Student: The target is a Nudix hydrolase domain-containing protein from Chromobacteriaceae: MGDRRLAVARFCFPGGQLEEFGQCEAGLPLPAAQRKQRASIVIIENGRLLLMRRVKPGKEYYVLPGGNIKRNETPAMACVRETREETGLNVWLEEGPLCVLESESRTEHVFVAREHRGMLRLGGPELAKLSPDNHYELVWLDAEALAMVKLRPKSLRPHCLARLGAVDGTRA

The starting antibody Fv, numbered sequentially along each chain, is: VH: EVQLQQSGPELEKPGASVKISCMASGYTFTYHAINWVKQSNGKSLEWIGNILPGYGVIRYNQKFKDKATLTVDKSSSTAYMQLKSLTSEDSAVYYCARRDYPLPPDDAFQYWGQGTSVTVSS VL: DIVMTQSPATLSVTPGDRVSLSCRASQSIGDRLHWYQQKSHESPRLLIKYASESVIPSRFSGSGSGSDFTLSINSVEPEDVGVYYCQNTNSYPLTFGSGTKLEIK

This is the structural model for those sequences.
Amino acid sequence: MGDRRLAVARFCFPGGQLEEFGQCEAGLPLPAAQRKQRASIVIIENGRLLLMRRVKPGKEYYVLPGGNIKRNETPAMACVRETREETGLNVWLEEGPLCVLESESRTEHVFVAREHRGMLRLGGPELAKLSPDNHYELVWLDAEALAMVKLRPKSLRPHCLARLGAVDGTRA
Amino acid sequence: EVQLQQSGPELEKPGASVKISCMASGYTFTYHAINWVKQSNGKSLEWIGNILPGYGVIRYNQKFKDKATLTVDKSSSTAYMQLKSLTSEDSAVYYCARRDYPLPPDDAFQYWGQGTSVTVSS
Amino acid sequence: DIVMTQSPATLSVTPGDRVSLSCRASQSIGDRLHWYQQKSHESPRLLIKYASESVIPSRFSGSGSGSDFTLSINSVEPEDVGVYYCQNTNSYPLTFGSGTKLEIK
């Protein structure tokens, strides 16, 4: 059984890179609980995945809608809140995350919308940051487009592509 | 220059299977889906499905999911469509087609193979 | 499935005529509507993408959005004989109209 106090010490890894917090006392990398916690969402409509396109000088890349998990909420609660804030959509999630992706600096909890409703619109901090040099845009990409674009993190790509294959249409 | 070269005409008996090829050149095969289209009676066009070769992502029109199987051979830049349990209703010209590539991608089919005639004798 | 309805089925014209071909979607497809020309014994050829974007500068122009679309030919020439198809790409399955055959009187 891991004590929470001992678990923090046990999860500091040697020689870690620090992102938003200082180093652990032992010089180890931050434990998973101390990494930036993010929740994001897969929303698919008509064979297309909703993404945020971000264009800055010399950079163009795509991310799932999402944001930071606050201290007083679960990853699922954060996912629903951030989705509404960023996209205007109300979502109902499939049970459990699609995946949880770990990096040196963040943990990303990825959920899937079982259902979504509302009018799509760009909201939240991204709307306030729009400028000629800083463009944010909600876009719908199919599998072919998703395979071509710069997706961050790129480890998302196989998970998202697996959800975009389908049998379409109605037998009479 | 993007080119899609299809295999030649097929004459088959009912109940047989046929495999049509579409060899791609002039681009990176793994980045662009190959779409398949059936043309019946020289007029009616129906989208069968597509395959994205780099990841093997496949979408089928429901009408064709039990008739057609889409595959690729990445080493030869060739897409295949197999039609099984042939009937006279499968007699048609079959096309492979591909989108043009700006981002966001064009939806429309800019590049077409020359077509493969399949005749199922009764 | 989104049904694409084209009219008329056949259009007989005299060279020099200005003609319009209709395509109607069973529900709104925005501007994700494309036009193809297919001449006898040839593959389809993309003419117009996204309702109104000409692929080749020509006598062909497209208009419409939502569910009602038109392909216009400013002055028909004998080489325009063939079948014209509209295509929905707004949702899967992708669907084509039944075609309008253009012929010379």
């Amino acid at each position: 059984m891991g004590d929470r106090r001992l678990a923090v010490a046990r999860f500091c890894f040697p020689g870690g890179q620090l992102e938003e917090f200082g180093q652990c006392e032992a010089g180890l990398p931050l434990p998973a609980a101390q990494r930036k916690q993010r929740a994001s969402i897969v929303i698919i409509e008509n064979g297309r995945l909703l993404l945020m396109r971000r264009v800055k000088p010399g950079k163009e890349y795509y991310v799932l809608p999402g944001g930071n998990i606050k201290r007083n909420e679960t990853p699922a609660m954060a996912c629903v809140r951030e989705t509404r804030e960023e996209t205007g959509l109300n979502v109902w999630l499939e049970e459990g995350p699609l995946c949880v992706l770990e990096s040196e600096s963040r943990t990303e909890h990825v959920f899937v919308a079982r259902e979504h409703r509302g009018m799509l619109r760009l909201g939240g901090p991204e709307l306030a940051k729009l400028s000629p040099d800083n463009h944010y845009e909600l876009v719908w990409l199919d599998a072919e487009a998703l395979a071509m674009v710069k997706l961050r993190p790129k480890s998302l790509r196989p998970h998202c592509l697996a959800r975009l294959g389908a049998v379409d249409g109605t037998r009479a | 220059e993007v080119q899609l070269q299809q295999s030649g005409p097929e004459l088959e008996k009912p109940g047989a299977s046929v495999k049509i090829s579409c060899m791609a050149s002039g681009y990176t095969f793994t980045y662009h889906a190959i779409n398949w289209v059936k043309q019946s009676n020289g007029k009616s066009l129906e989208w069968i499905g597509n395959i994205l070769p780099g990841y093997g992502v496949i979408r089928y029109n429901q009408k064709f999911k039990d008739k057609a199987t889409l595959t690729v051979d990445k080493s030869s830049s060739t897409a295949y469509m197999q039609l099984k349990s042939l009937t006279s209703e499968d007699s048609a010209v079959y096309y492979c087609a591909r989108r043009d590539y700006p981002l966001p991608p064009d939806d429309a089919f800019q590049y077409w193979g020359q077509g493969t005639s399949v005749t199922v004798s009764s | 499935d989104i049904v694409m309805t084209q009219s008329p089925a056949t259009l007989s014209v005299t060279p020099g005529d200005r003609v319009s071909l209709s395509c109607r979607a069973s529900q709104s497809i925005g501007d994700r509507l494309h036009w193809y020309q297919q001449k006898s014994h040839e593959s389809p050829r993309l003419l117009i993408k996204y309702a109104s974007e000409s692929v080749i500068p020509s006598r062909f122009s497209g208009s419409g959005s939502g569910s009602d679309f038109t392909l216009s030919i400013n002055s028909v020439e004998p080489e325009d004989v063939g079948v014209y198809y509209c295509q929905n790409t707004n949702s899967y399955p992708l669907t084509f109209g039944s075609g309008t055959k253009l012929e010379i009187k």

Tutor: Every structure and binding effect here is computed, not measured.

Student: Consider VH A33P+P105E with VL S91G+Y92F. Does it raise, lower or preserve binding?

Tutor: It lowers predicted binding sharply, leaving no reliable pose. VH Ala33 in CDR-H1 makes a backbone hydrogen bond to target Glu144, which proline, lacking an amide hydrogen, could not donate. Phenylalanine lacks the hydroxyl that VL Tyr92 presumably uses to bond with target Asp142. Either loss could contribute.

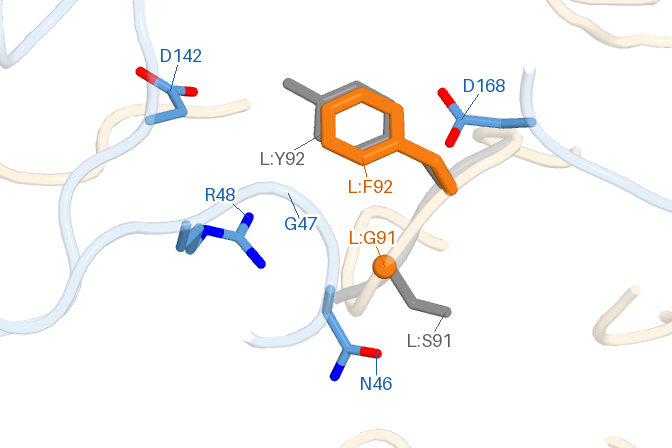
VL Y92F+S91G overlaid on the parent's pose near target Asn46, Gly47 and Asp142, with old side chains gray, new ones orange and target residues blue. The close-ups each come from a single predicted structure, whose polar contacts are dashed; the description keeps to bonds found in a majority of the models.

Student: After VH Y55V+R59H, does the binder attach better?

Tutor: No, it is predicted to attach far less well, with no trustworthy pose. In CDR-H2, VH Tyr55 rests against target Ala147, Arg157 and Leu161, and VH Arg59 forms a salt bridge with target Asp168. Valine probably covers too little surface, and histidine is shorter than arginine and mostly uncharged.

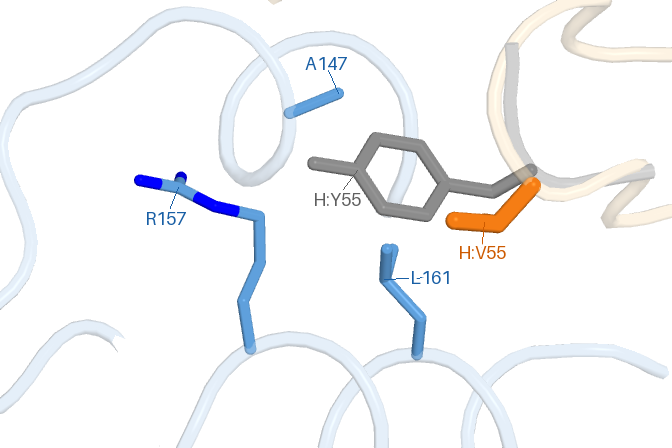
VH Y55V overlaid on the parent's pose beside target Ala147, Arg157 and Leu161.

Student: Might VH Y31N+Y55W+D106S with VL I29V bind more poorly?

Tutor: No, it should bind better, and it becomes the parent. VH Trp55 keeps target Arg157 and Leu161 and trades Ala147 for Pro158; its broad ring plausibly suits this helical surface. VH position 31 only grazes the target, and the other two make no lasting contact. The salt bridge from VH Arg59 disappears. No substitution can be credited alone.

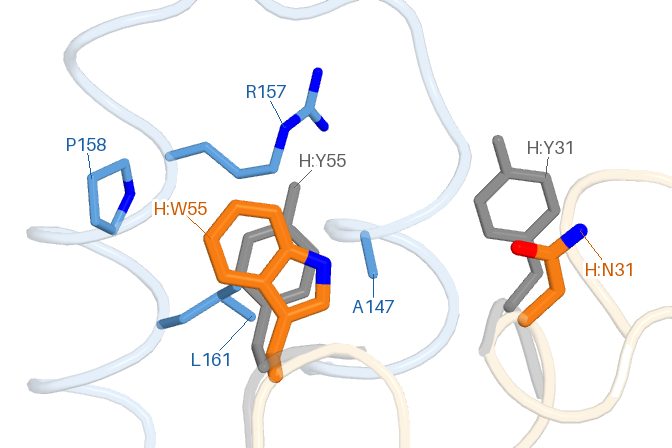
VH Y55W+Y31N with target Ala147, Arg157, Pro158 and Leu161.

Student: What happens with VH I58G+R99M+P105T and VL R32L?

Tutor: Predicted binding gets much weaker, and no pose is dependable. VH Arg99 in CDR-H3 pairs with both Asp142 and Glu144 of the target, salt bridges that neutral methionine cannot make. Replacing VH Pro105 may also disturb its packing on target Glu144, Ala145 and Met148.

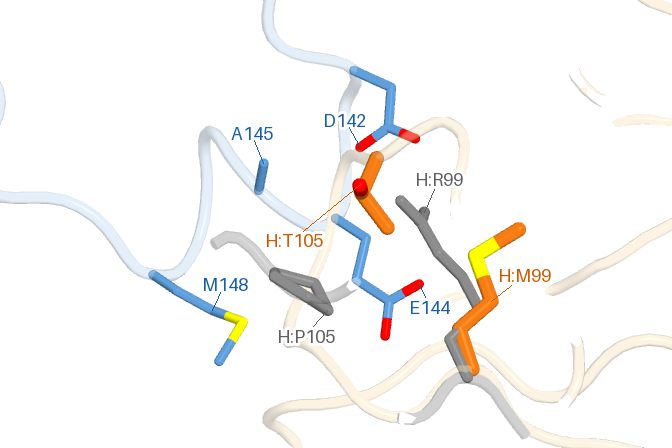
VH P105T+R99M overlaid on the parent's pose near target Asp142, Glu144, Ala145 and Met148.

Student: Consider VH L52Y+G56N. Does binding rise, fall or hold?

Tutor: It falls steeply in the prediction, and the pose is uncertain. VH Leu52 lies against target Glu144, where tyrosine may be too bulky. VH Gly56 hardly reaches the target, but its flexibility may help CDR-H2 turn.

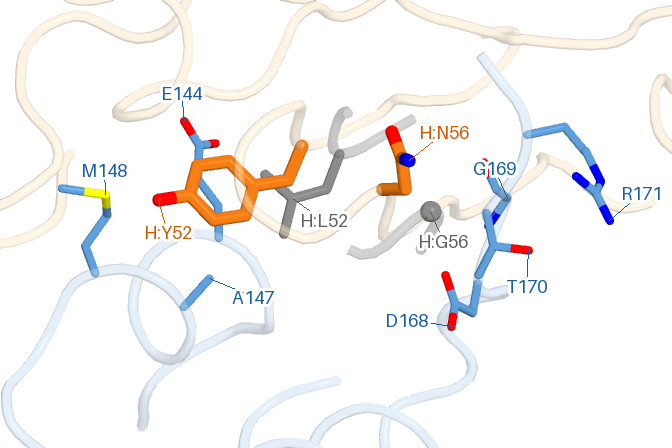
VH L52Y+G56N with target Glu144, Ala147, Met148 and Asp168.

Student: Does VH D100G+P104L attach better than the parent?

Tutor: Yes, it is predicted to, and becomes the new parent. Neither new CDR-H3 residue makes steady contact, although VH Pro104 had touched target Leu141. The pose shifts: VH Ala33 packs against target Glu144, VH Val57 meets target Ala143 and VH Arg59 regains its salt bridge, while some packing on target Met148 goes. A reshaped loop may seat the binder better.

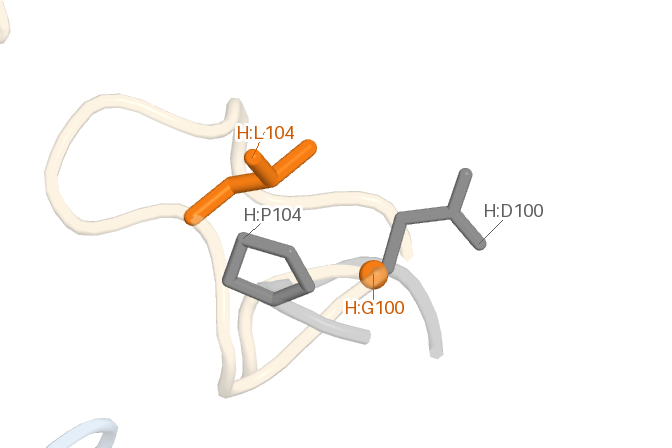
VH P104L+D100G with the old binder overlaid on the new pose and no target residue near enough to draw.

Student: Might VH L52W+I58Y bind more poorly?

Tutor: Yes, much poorer binding is expected, without a credible pose. VH Leu52 now fits against target Ala143 and Glu144, and tryptophan could crowd that helix. VH Ile58 bonds to target Ala166 through its backbone, so a larger side chain offers no obvious benefit.

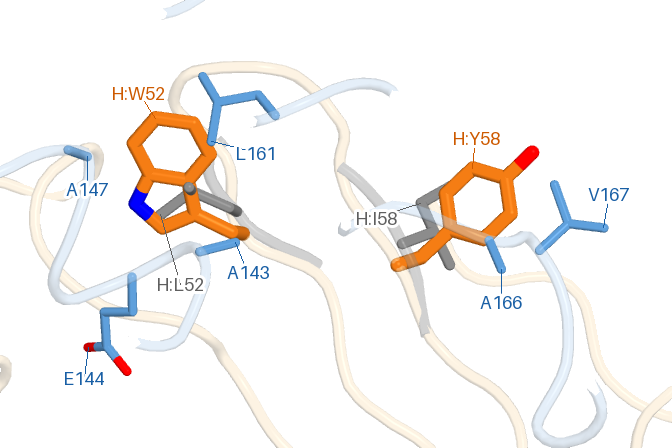
VH L52W+I58Y with target Ala143, Glu144, Ala166 and Val167.

Student: What if we go with VH L52I+V57T+S106G and VL N90G?

Tutor: Modelled binding gets far weaker. VH Ile52 keeps leucine's contacts and adds target Ala147, and VL Gly90 keeps its backbone bonds. But polar VH Thr57 only brushes target Ala143 and Leu161, where valine packed, and VH Gly106 loses the hydrogen bond that serine now makes to target Arg48. Those losses are plausible causes.

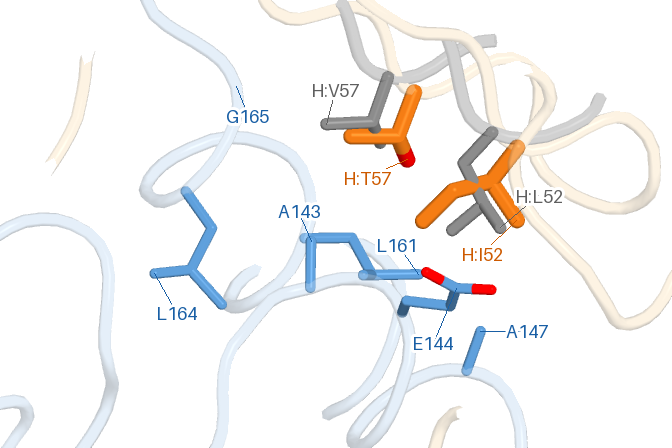
VH L52I+V57T with target Ala143, Glu144, Ala147 and Leu161.

Student: Consider VH A33N+R99Y. Which way does binding go?

Tutor: Far down, by prediction, with no convincing pose. Tyrosine cannot supply the charge that target Asp142 and Glu144 pair with, and asparagine may crowd Glu144 where VH Ala33 fits closely.

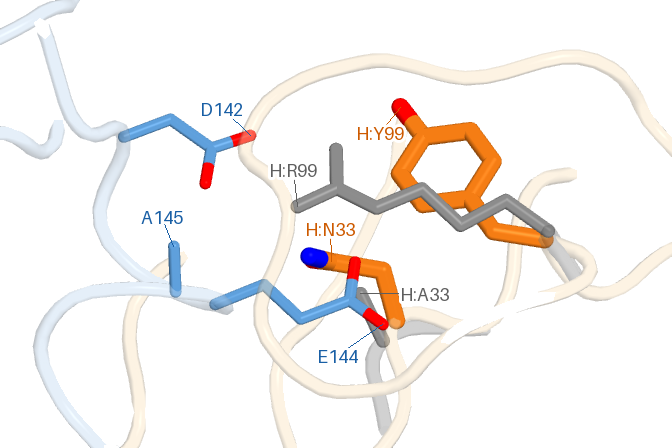
VH R99Y+A33N overlaid on the parent's pose near target Asp142, Glu144 and Ala145.

Student: After VH Y101N with VL P93V, is attachment better?

Tutor: Yes, the prediction improves, making this the parent. The contacts do not explain why. VH position 101 has no steady contact before or after, and VL Val93 in CDR-L3 gives up proline's packing on target Asp168 and Gly169. VL Tyr92 gains target Asn46, but VH Arg59 loses its salt bridge again, so that bridge looks dispensable.

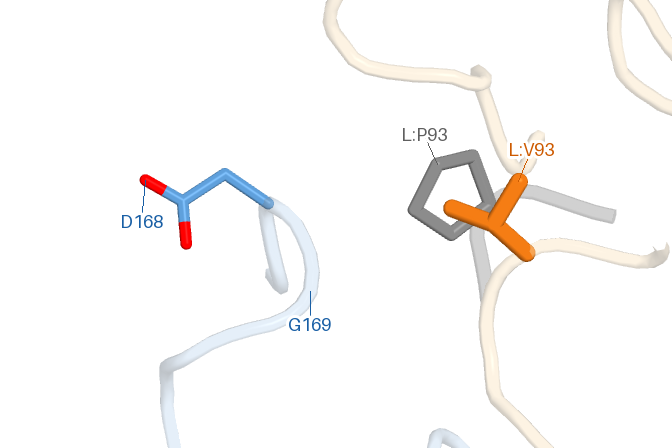
VL P93V with target Asp168 and Gly169.

Student: Might VL V55G+N90V bind more poorly?

Tutor: No, predicted binding is similar, and the parent stays. VL position 55 in CDR-L2 makes no steady contact, and VL position 90 only skims target Asn46 and Arg48 with either side chain.

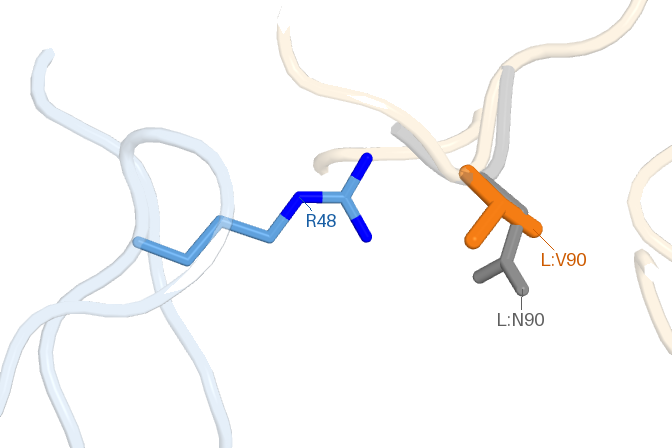
VL N90V near target Arg48, with the old binder overlaid on the new pose.

Student: What happens with VH N31G+V57W+R99L and VL T89I?

Tutor: Computed binding weakens greatly, and no pose can be trusted. Leucine cannot keep the salt bridges of VH Arg99, glycine has no side chain to rest on target Met148 as VH Asn31 now does, and tryptophan may overfill the space beside target Ala143 and Leu161.

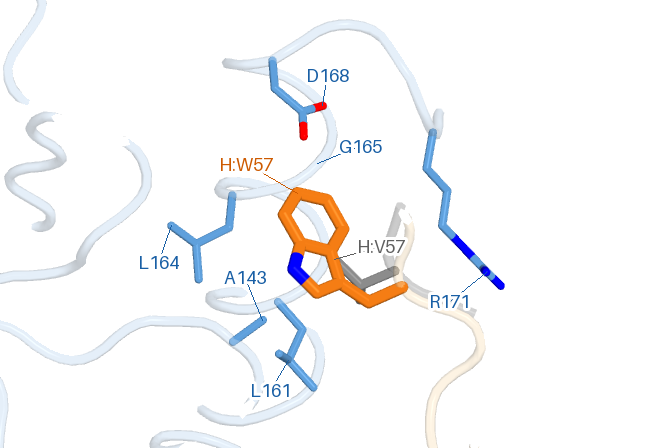
VH V57W with target Ala143, Leu161, Leu164 and Gly165.

Student: Consider VH N31Y+W55Y+L103G+S106D. Is binding raised, lowered or preserved?

Tutor: It is predicted to be much lower. Three of these restore starting residues. VH Tyr31 still touches target Met148, but VH Tyr55 trades target Pro158 for Ala147, and VH Asp106 loses the hydrogen bond to target Arg48. The pose shifts, and VH Pro102 loses its backbone bond to target Ala145. This supports the earlier substitutions as a group, though L103G clouds the comparison.

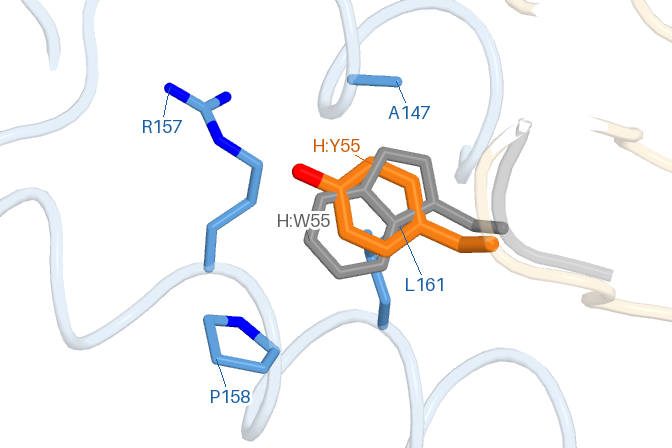
VH W55Y with target Ala147, Arg157, Pro158 and Leu161.

Student: Does VH L52F+I58R+P102Y+S106Y attach better?

Tutor: No, it is expected to attach less well. VH Tyr102 keeps proline's contacts, and VH Arg58 stays peripheral. VH Phe52 swaps target Ala143 for Ala147, while VH Tyr106 packs on target Arg48 and Trp140 in place of the hydrogen bond. VH Arg59 also ends up near Arg48, so charge repulsion may contribute.

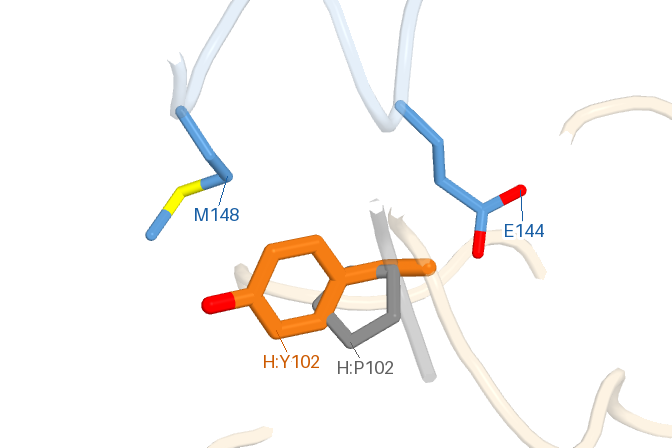
VH P102Y with target Glu144 and Met148.

Student: Might VH R99N with VL Y92F bind more poorly?

Tutor: Yes, far poorer binding is predicted, with no reliable pose. Asparagine is too short and uncharged to replace arginine's salt bridges. Phenylalanine could plausibly retain the packing of VL Tyr92 on target Asn46, Gly47 and Asp168, so I suspect R99N more, though neither is tested alone.

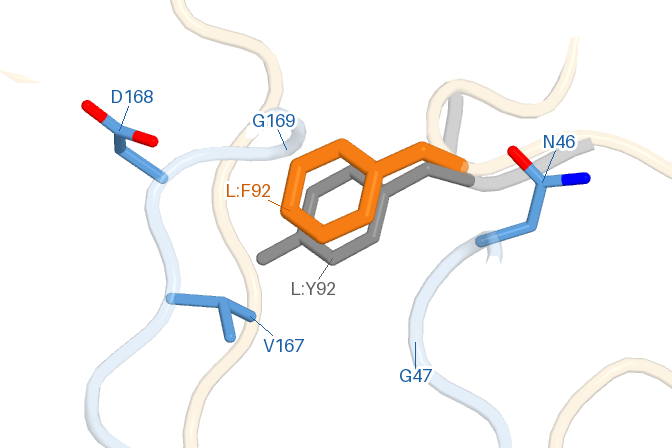
VL Y92F overlaid on the parent's pose near target Asn46, Gly47 and Asp168.

Student: Which design comes out best?

Tutor: The one carrying VH Y31N+Y55W+D100G+Y101N+P104L+D106S and VL I29V+P93V. It has a confidently modelled interface and is predicted to bind far better than the start: VH: EVQLQQSGPELEKPGASVKISCMASGYTFTNHAINWVKQSNGKSLEWIGNILPGWGVIRYNQKFKDKATLTVDKSSSTAYMQLKSLTSEDSAVYYCARRGNPLLPSDAFQYWGQGTSVTVSS VL: DIVMTQSPATLSVTPGDRVSLSCRASQSVGDRLHWYQQKSHESPRLLIKYASESVIPSRFSGSGSGSDFTLSINSVEPEDVGVYYCQNTNSYVLTFGSGTKLEIK

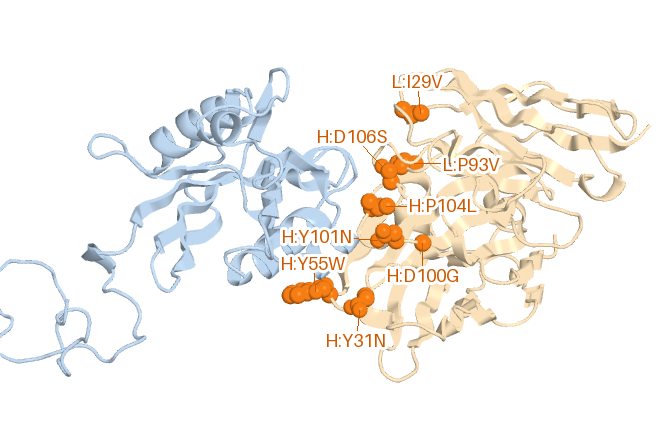
The final complex, with the target pale blue, the binder pale orange and side chains that differ from the start as orange spheres.

Student: What does this target want from a binder?

Tutor: The predictions favor arginine at VH 99, facing target Asp142 and Glu144, with small VH Ala33 alongside. They favor tryptophan at VH 55 over target Arg157, Pro158 and Leu161, and modest hydrophobic side chains, VH Leu52 and Val57, around target Ala143. VH Pro102 and Pro105 pack against the target and make backbone bonds to Ala145 and Arg48, respectively. Target Arg48 also bonds with small, polar VH Ser106 and the backbone of VL Thr89, while aromatic VL Tyr92 covers target Asn46, Gly47 and Asp168.

They argue against removing the charge at VH 99, replacing VH Leu52, shrinking VH 55, or putting polar or bulky residues at VH 57. Every variant changes several residues, so these preferences remain inferences.